# Mutating a minibinder against peptide deformylase

One histidine gives this site its character: the first in the HEXXH motif, which helps hold the catalytic metal in peptide deformylases. The target here is the enzyme from Katanobacteria, and the binder is a 79-residue miniprotein. All structures and outcomes below are computed predictions, and none comes from an experiment.

Target sequence: MKIVITPNEILNHPTREVTEFDENLRKTVREMEEILRNQRNPEGVGLSANQVGLNLRLAVVRLNPDEQDSTPHFLTIVNPRIVSQSADITEEYEGCLSIPNHYGPLPRAQAVTVQFQDLKGETLTIKATAFLARIFQHEIDHLDGKLITERSAGPFLTEAELEEKFREKKPS

Starting binder: QAKPEVADLYKKKLQREFDLDADNPEESKRNIEEQSKKNVDEEDEEPAEELIELLKELLKFLMKIQKRRKSGELPFYRI

Folding the sequences together gives this model.
Amino acid sequence: MKIVITPNEILNHPTREVTEFDENLRKTVREMEEILRNQRNPEGVGLSANQVGLNLRLAVVRLNPDEQDSTPHFLTIVNPRIVSQSADITEEYEGCLSIPNHYGPLPRAQAVTVQFQDLKGETLTIKATAFLARIFQHEIDHLDGKLITERSAGPFLTEAELEEKFREKKPS
Amino acid sequence: QAKPEVADLYKKKLQREFDLDADNPEESKRNIEEQSKKNVDEEDEEPAEELIELLKELLKFLMKIQKRRKSGELPFYRI
């Protein structure tokens, strides 16, 4: 299992819903978690199954970017959908594991309500704001076959260019 | 013609809605605990302790991101 880099057709196709909540699903999730937790400088906080070549409506989110807590923790998101979203929009830079060294400005709803299933098939509903809302919208776009390059007018910056841009903007 | 009140009853009975807001962490913690107690009256129902801890960990992460933004440090996470 390996991260798929653009261009690749699986990144542009809507994913198939998960119907079997079994040991194979748990094994797949563990493999995705391993890939995600190995992302460093900058860290990865989300990974969708189609980003690793799998046609499954499945994503994982990393909950403890601070390694001082030792064990990495993850939220598993199966068959997610946005059931409502705010009219308020914020724009922030996003990067993507499937589009290395490209960061672009993306408008996202400030708040979303997401319904999804856990690994037992039980339904969860989360109302998210700010960064979590952005994470959910980004991952659900992946699962709908949409990349950040399809939603951003750009310009896209390298990591170095992004660091330079924000070096001058330090609120006190 | 439709019977929207039946659909509303199903939504209320099945709905647990967790509100995760780093700007209001104490309200979010209270909401996590309140929502995890819904539908716990069933005999085989444990209070979803794993879920509670997971959502509290997620809230902690979001609070750390919020603090970094307020200090002028923007997180460059690959999402």
């Amino acid at each position: 299992m390996k991260i798929v880099i653009t261009p690749n057709e699986i990144l542009n196709h809507p994913t198939r819903e998960v119907t079997e909540f079994d040991e194979n699903l748990r094994k797949t999730v563990r493999e995705m978690e391993e890939i995600l937790r190995n992302q460093r400088n900058p860290e990865g906080v989300g990974l969708s199954a189609n980003q690793v070549g799998l046609n499954l409506r499945l994503a994982v989110v990393r909950l403890n970017p601070d390694e001082q807590d030792s064990t990495p923790h993850f939220l598993t998101i199966v068959n997610p959908r946005i059931v409502s979203q705010s009219a308020d929009i914020t724009e922030e830079y996003e990067g993507c594991l499937s589009i290395p060294n490209h960061y672009g400005p993306l408008p996202r709803a400030q708040a979303v309500t997401v319904q999804f299933q856990d690994l037992k098939g039980e339904t969860l509903t989360i109302k998210a704001t700010a960064f979590l809302a952005r994470i959910f919208q980004h991952e659900i776009d992946h699962l709908d076959g949409k990349l950040i390059t399809e939603r951003s007018a750009g310009p896209f910056l390298t990591e170095a260019e992004l660091e330079e841009k924000f070096r001058e903007k330090k609120p006190s | 013609q439709a019977k929207p009140e039946v659909a509303d009853l199903y939504k209320k009975k099945l709905q647990r809605e967790f509100d995760l807001d780093a700007d209001n962490p104490e309200e979010s913690k209270r909401n996590i605990e309140e929502q995890s107690k819904k539908n716990v009256d069933e005999e085989d129902e444990e209070p979803a302790e794993e879920l509670i801890e997971l959502l509290k960990e997620l809230l902690k992460f979001l609070m750390k991101i919020q603090k970094r933004r307020k200090s002028g440090e923007l997180p460059f996470y690959r999402i």

At the start, the binder's tail ends beside that histidine, H138. Its second helix lies across the target's L63, F131 and L132, and a short strand pairs with the target's T125 to K127. Each variant carries a few binder mutations and is compared with the working design, the best one so far.

1. L58M with Y77F is predicted to weaken binding. In the helix, methionine reaches the same target residues as leucine, L63 and L132. In the tail, losing the tyrosine hydroxyl goes with losing contact with the target's E43 and F131, though D66 is gained. The binder's neighboring R78 also drops its hydrogen bond to the backbone of target P42. A disturbed tail is the likelier cause, but neither mutation is tested alone.

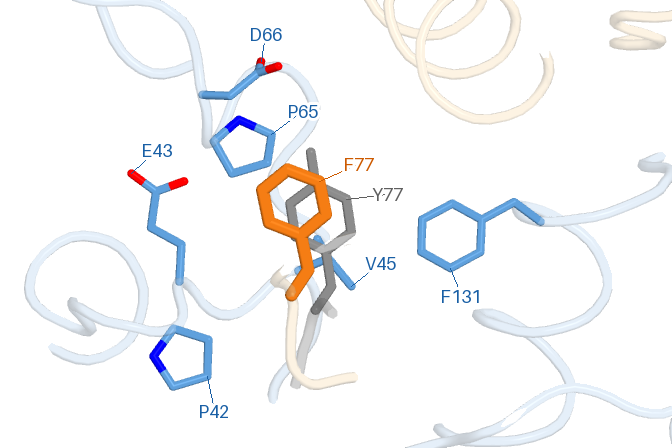
Y77F near the target's E43, V45, P65 and F131, with the old side chain gray, the new one orange and target residues blue. Dashes in these pictures mark polar contacts in a single prediction; the text goes by what most predictions agree on, which may be fewer bonds.

2. With F76L and I79M, predicted affinity increases. Binder L76 still touches the target's P42 and L162, but trades E163 and F166 for Y103 and E159. Binder M79 stays against the target's V45, E94, I135 and H138, leaves R134, and adds backbone hydrogen bonds to Q51 and L97. An unbranched, flexible side chain may let the chain end settle more snugly. Both mutations enter the working design.

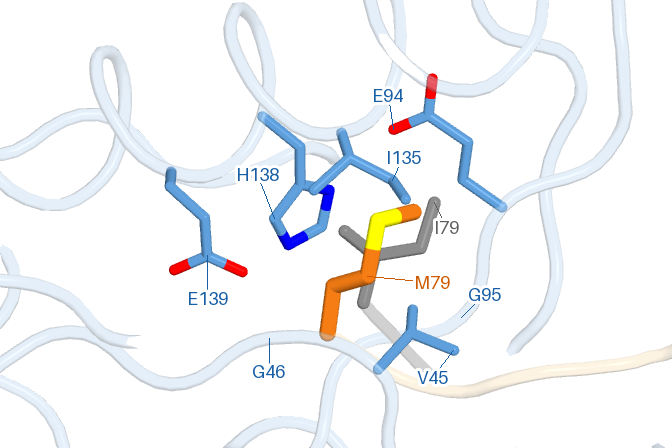
I79M among the target's V45, E94, G95, I135 and H138.

3. L20E plus R78K is predicted to be severely damaging, and the binder can no longer be placed reliably. Before the change, binder L20 rests against the target's I126 and L132, a greasy spot that should suit a carboxylate poorly. Binder R78 hydrogen-bonds to the backbone of target R40 and P42, an arrangement that lysine's single amino group may not reproduce. Either loss could be responsible.

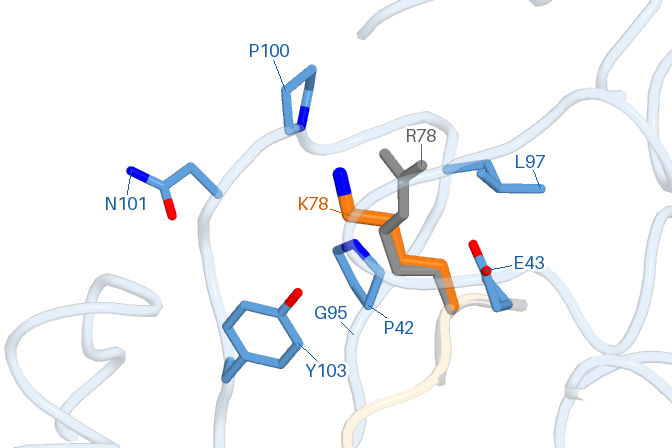
R78K beside the target's P42, E43 and L97.

4. L58K and R69H together leave the ranking about the same. Binder K58 gives up leucine's contacts with the target's L63 and L132 and hydrogen-bonds to the backbone of target F74, while binder H69 loses the salt bridge to target E92. The binder shifts, and its R16 finds a salt bridge with target E122. The new arrangement may offset the losses, but the working design stays unchanged.

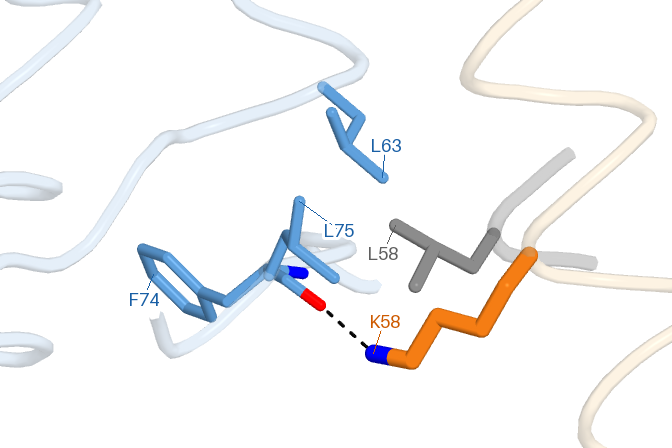
L58K near the target's L63, F74 and L75, with the old binder superimposed on the new pose.

5. The triple mutant E57D, L58H, G72H ranks far worse. Binder D57 keeps glutamate's contacts with target H73, and H58 still lies against the target's L63 and L132, adding a hydrogen bond to the L63 backbone. Binder H72 makes no lasting contact. Elsewhere, binder L20 leaves target I126 and binder F61 leaves target L63. Those losses may matter, but the contacts at the mutated positions do not explain so large a drop.

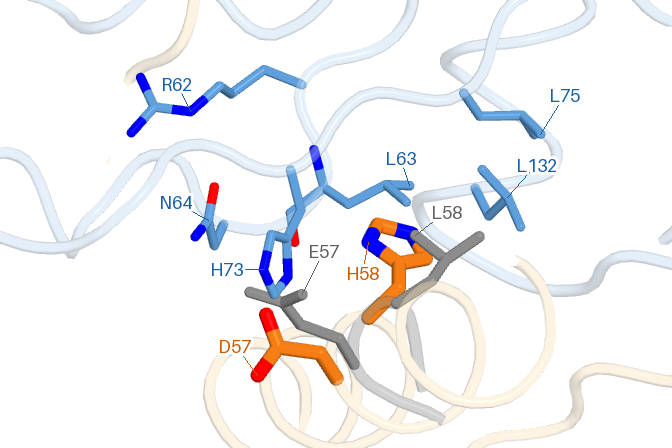
E57D and L58H with the target's L63, H73 and L132.

6. For L54F with F61L, the predicted effect is negative. The bulkier binder F54 keeps target L75 but loses L63. The smaller binder L61 keeps target L63 and picks up H73, but no longer reaches P65 or F131. The binder's L20 and L58 also part from target L132. Moving the aromatic ring along the helix seems to spoil the fit to this hydrophobic surface.

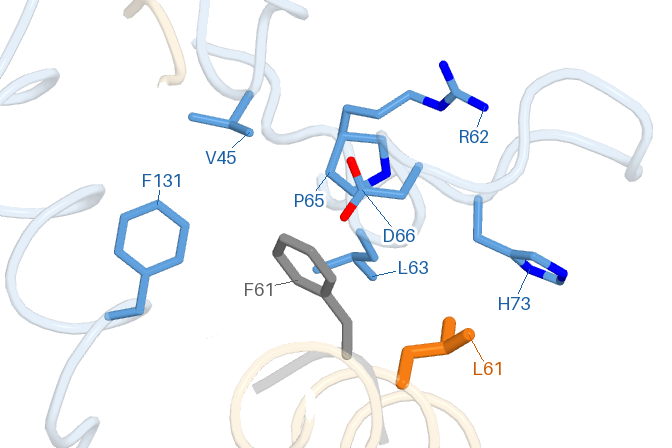
F61L amid the target's L63, P65, H73 and F131.

7. E57K and E73Q are predicted to be tolerated, with little change either way. Lysine at binder position 57 removes a close approach between like charges at target E67, but also gives up a hydrogen bond to target H73, so the effects may cancel. Binder position 73 only grazes target K170 with either side chain. Neither mutation is kept.

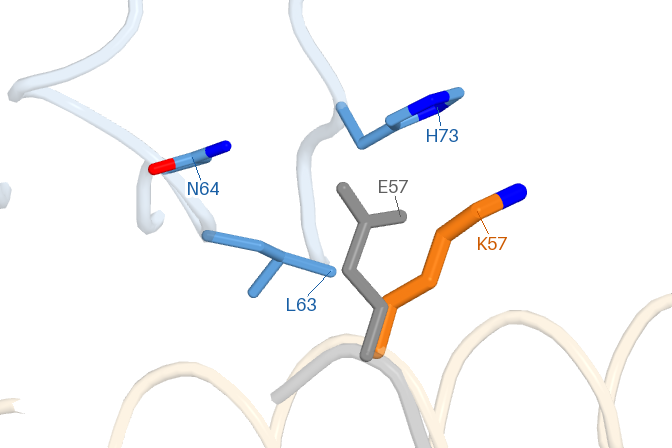
E57K next to the target's L63, N64 and H73.

8. Predicted affinity decreases sharply with F18L and L62M. Binder L18 preserves the backbone pairing with the target's T125 and K127 and even touches I126, but binder L20 loses both I126 and L132. In the helix, M62 keeps target L132 and exchanges F131 for T129. The hydrophobic cluster where the binder's strand and helix meet the target may be loosened, through either mutation or both.

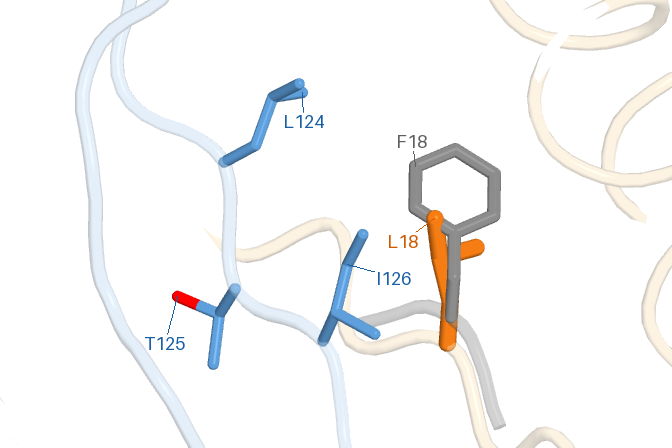
F18L alongside the target's L124, T125 and I126.

9. R16S combined with M79I ranks worse. Binder S16 loses arginine's backbone hydrogen bonding with target T125, at one end of the paired strand. Restoring isoleucine at binder position 79 brings back contact with target R134 but removes the backbone hydrogen bonds to Q51, L97 and H138. This agrees with variant 2 in favoring methionine, although both comparisons include another mutation.

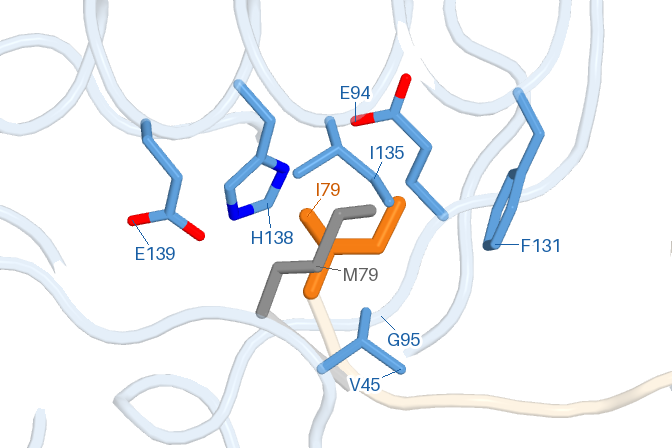
M79I surrounded by the target's V45, E94, G95, I135 and H138.

10. Adding F61Y and G72P is predicted to weaken binding. Binder Y61 leaves the target's L63, P65 and F131 and lies against H73 instead, perhaps because its hydroxyl is unwelcome in that nonpolar patch. Proline restricts the binder's loop at position 72 and finds no stable partner. The whole binder shifts, and its F18 loses backbone pairing with target K127.

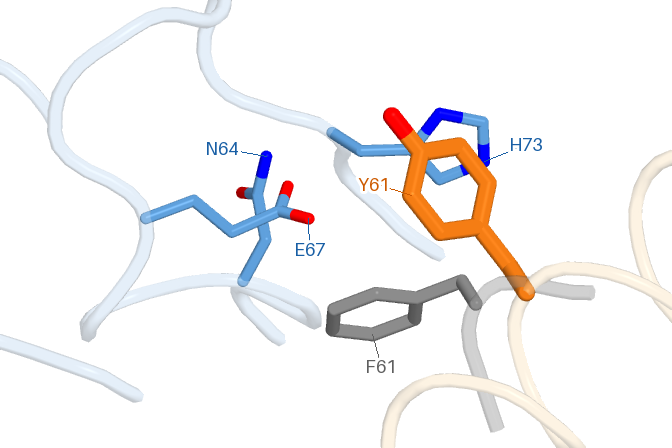
F61Y near the target's N64, E67 and H73, with the old binder overlaid on the new pose.

11. F18M with A22R is predicted to be very damaging, and no trustworthy binding position emerges. In the working design, binder F18 pairs with the target's T125 and K127 through its backbone, and binder A22 just brushes target T129. Arginine might crowd that spot, or the phenylalanine ring might be needed to support the strand. Without a reliable structure, both remain guesses.

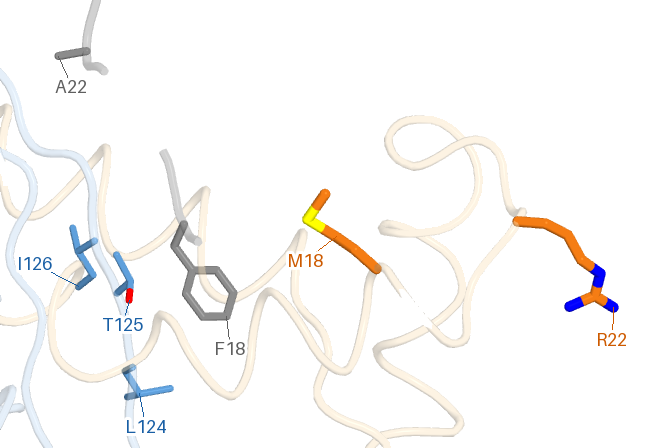
F18M and A22R by the target's L124, T125 and I126, with the variant superimposed on the earlier design's pose.

12. R16L and L76V lower the predicted affinity. Binder L16 retains the backbone pairing with target T125 and adds contact with L124, so nothing obvious is lost there. Binder V76 still touches the target's P42 and Y103 but falls short of E159 and L162. Valine is plausibly too small to span this gap, though R16L may share the cost.

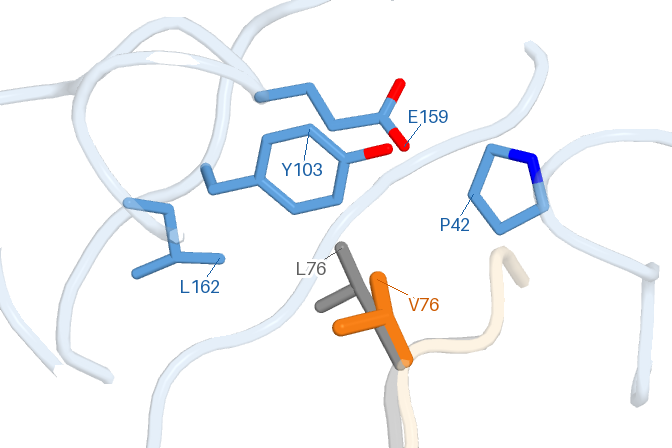
L76V between the target's P42, Y103, E159 and L162.

13. The pair R69K and L74H is predicted to be advantageous. Binder K69 maintains the salt bridge to target E92. Binder H74 gives up target L162 but stays against F166, where an imidazole could make a favorable ring-to-ring contact. No new partner appears, so the contacts do not clearly explain the gain. Both mutations join the working design.

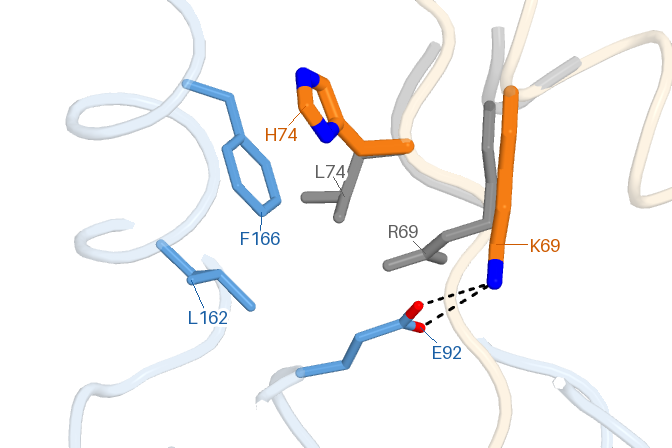
L74H and R69K with the target's E92, L162 and F166.

14. K11D, E17I and D19N are together predicted to strengthen binding. Their contacts hardly change: binder position 11 has no regular partner, position 17 still lies against target T125, and position 19 only skims target K127. Isoleucine is β-branched and favors strands, so it may steady the pairing while offering a nonpolar surface to the threonine's methyl group. That is an inference, and all three mutations are carried forward.

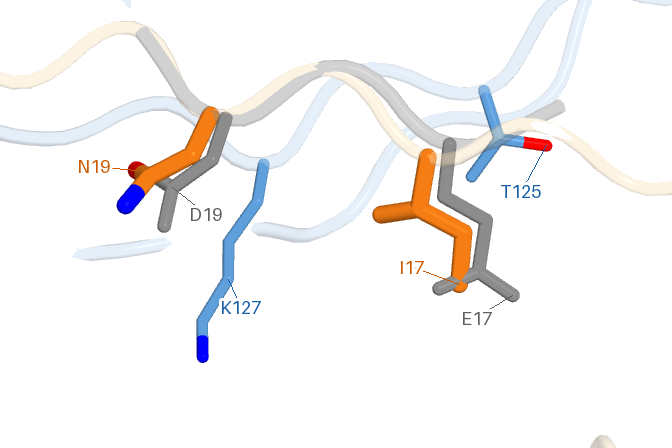
E17I and D19N opposite the target's T125 and K127.

15. With F18E and P75K, the predicted effect is strongly negative. Binder K75 forms salt bridges with the target's E43 and D66, where proline had no consistent contact. But the binder shifts, its E18 loses the strand pairing, and its L20 comes away from the target's I126, K127 and L132. The new charge pairs apparently cannot make up for a detached strand.

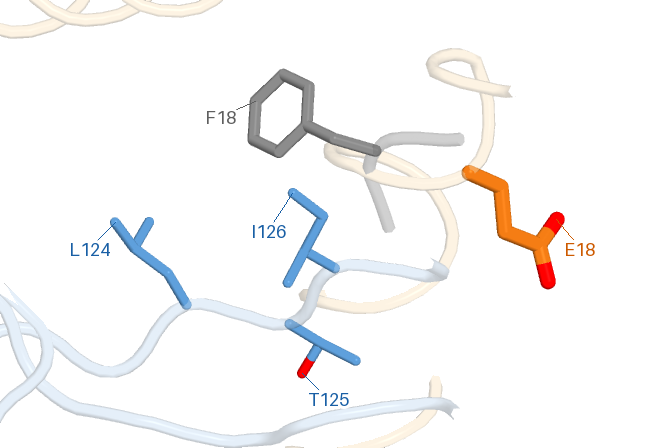
F18E near the target's L124, T125 and I126.

The best design overall is variant 14, which ranks far better than the start. It carries K11D, E17I, D19N, R69K, L74H, F76L and I79M, and its interface is predicted with confidence.

Final binder: QAKPEVADLYDKKLQRIFNLDADNPEESKRNIEEQSKKNVDEEDEEPAEELIELLKELLKFLMKIQKRKKSGEHPLYRM

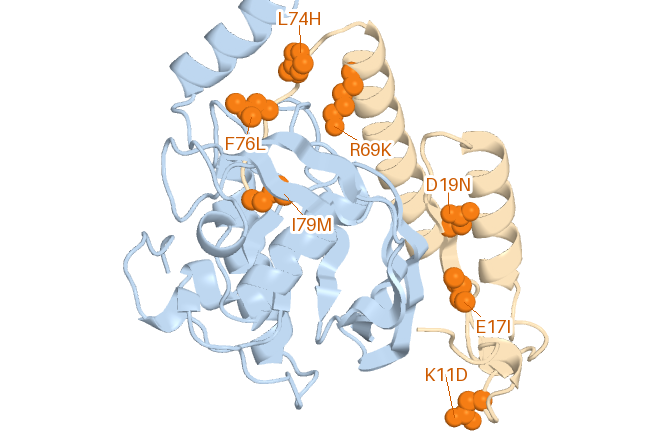
The whole final complex, with the target pale blue, the binder pale orange and the side chains that differ from the start as orange spheres.

The predictions favor a binder that engages this target in three places, though mutations always came in groups and each single preference is tentative. The first is backbone pairing with the target's T125 and K127, with binder I17 against T125 and binder L20 against I126 and L132. Keep phenylalanine at binder position 18: every variant replacing it ranks far worse, although its modelled contacts are through the backbone. Both replacements of binder R16 also occur in variants that rank worse.

The second is a hydrophobic helix face, made of the binder's L54, L58, F61, L62 and I65, covering the target's L63, L75, F131 and L132. Phenylalanine is favored over leucine or tyrosine at 61. Position 58 is less clear, since lysine is tolerated in a shifted pose. At the edge, binder position 57 accepts either charge, and K69 pairs with target E92.

The third is the tail. The predictions favor binder H74 against target F166, leucine rather than phenylalanine or valine at 76, and the original Y77 and R78 along the target's P42 to V45. The final residue does best as methionine, with its side chain beside the target's V45, I135 and H138 and its backbone hydrogen-bonded into the site. Avoid acidic side chains at binder positions 18 and 20, be cautious about replacing G72, and do not trade the paired strand for extra salt bridges.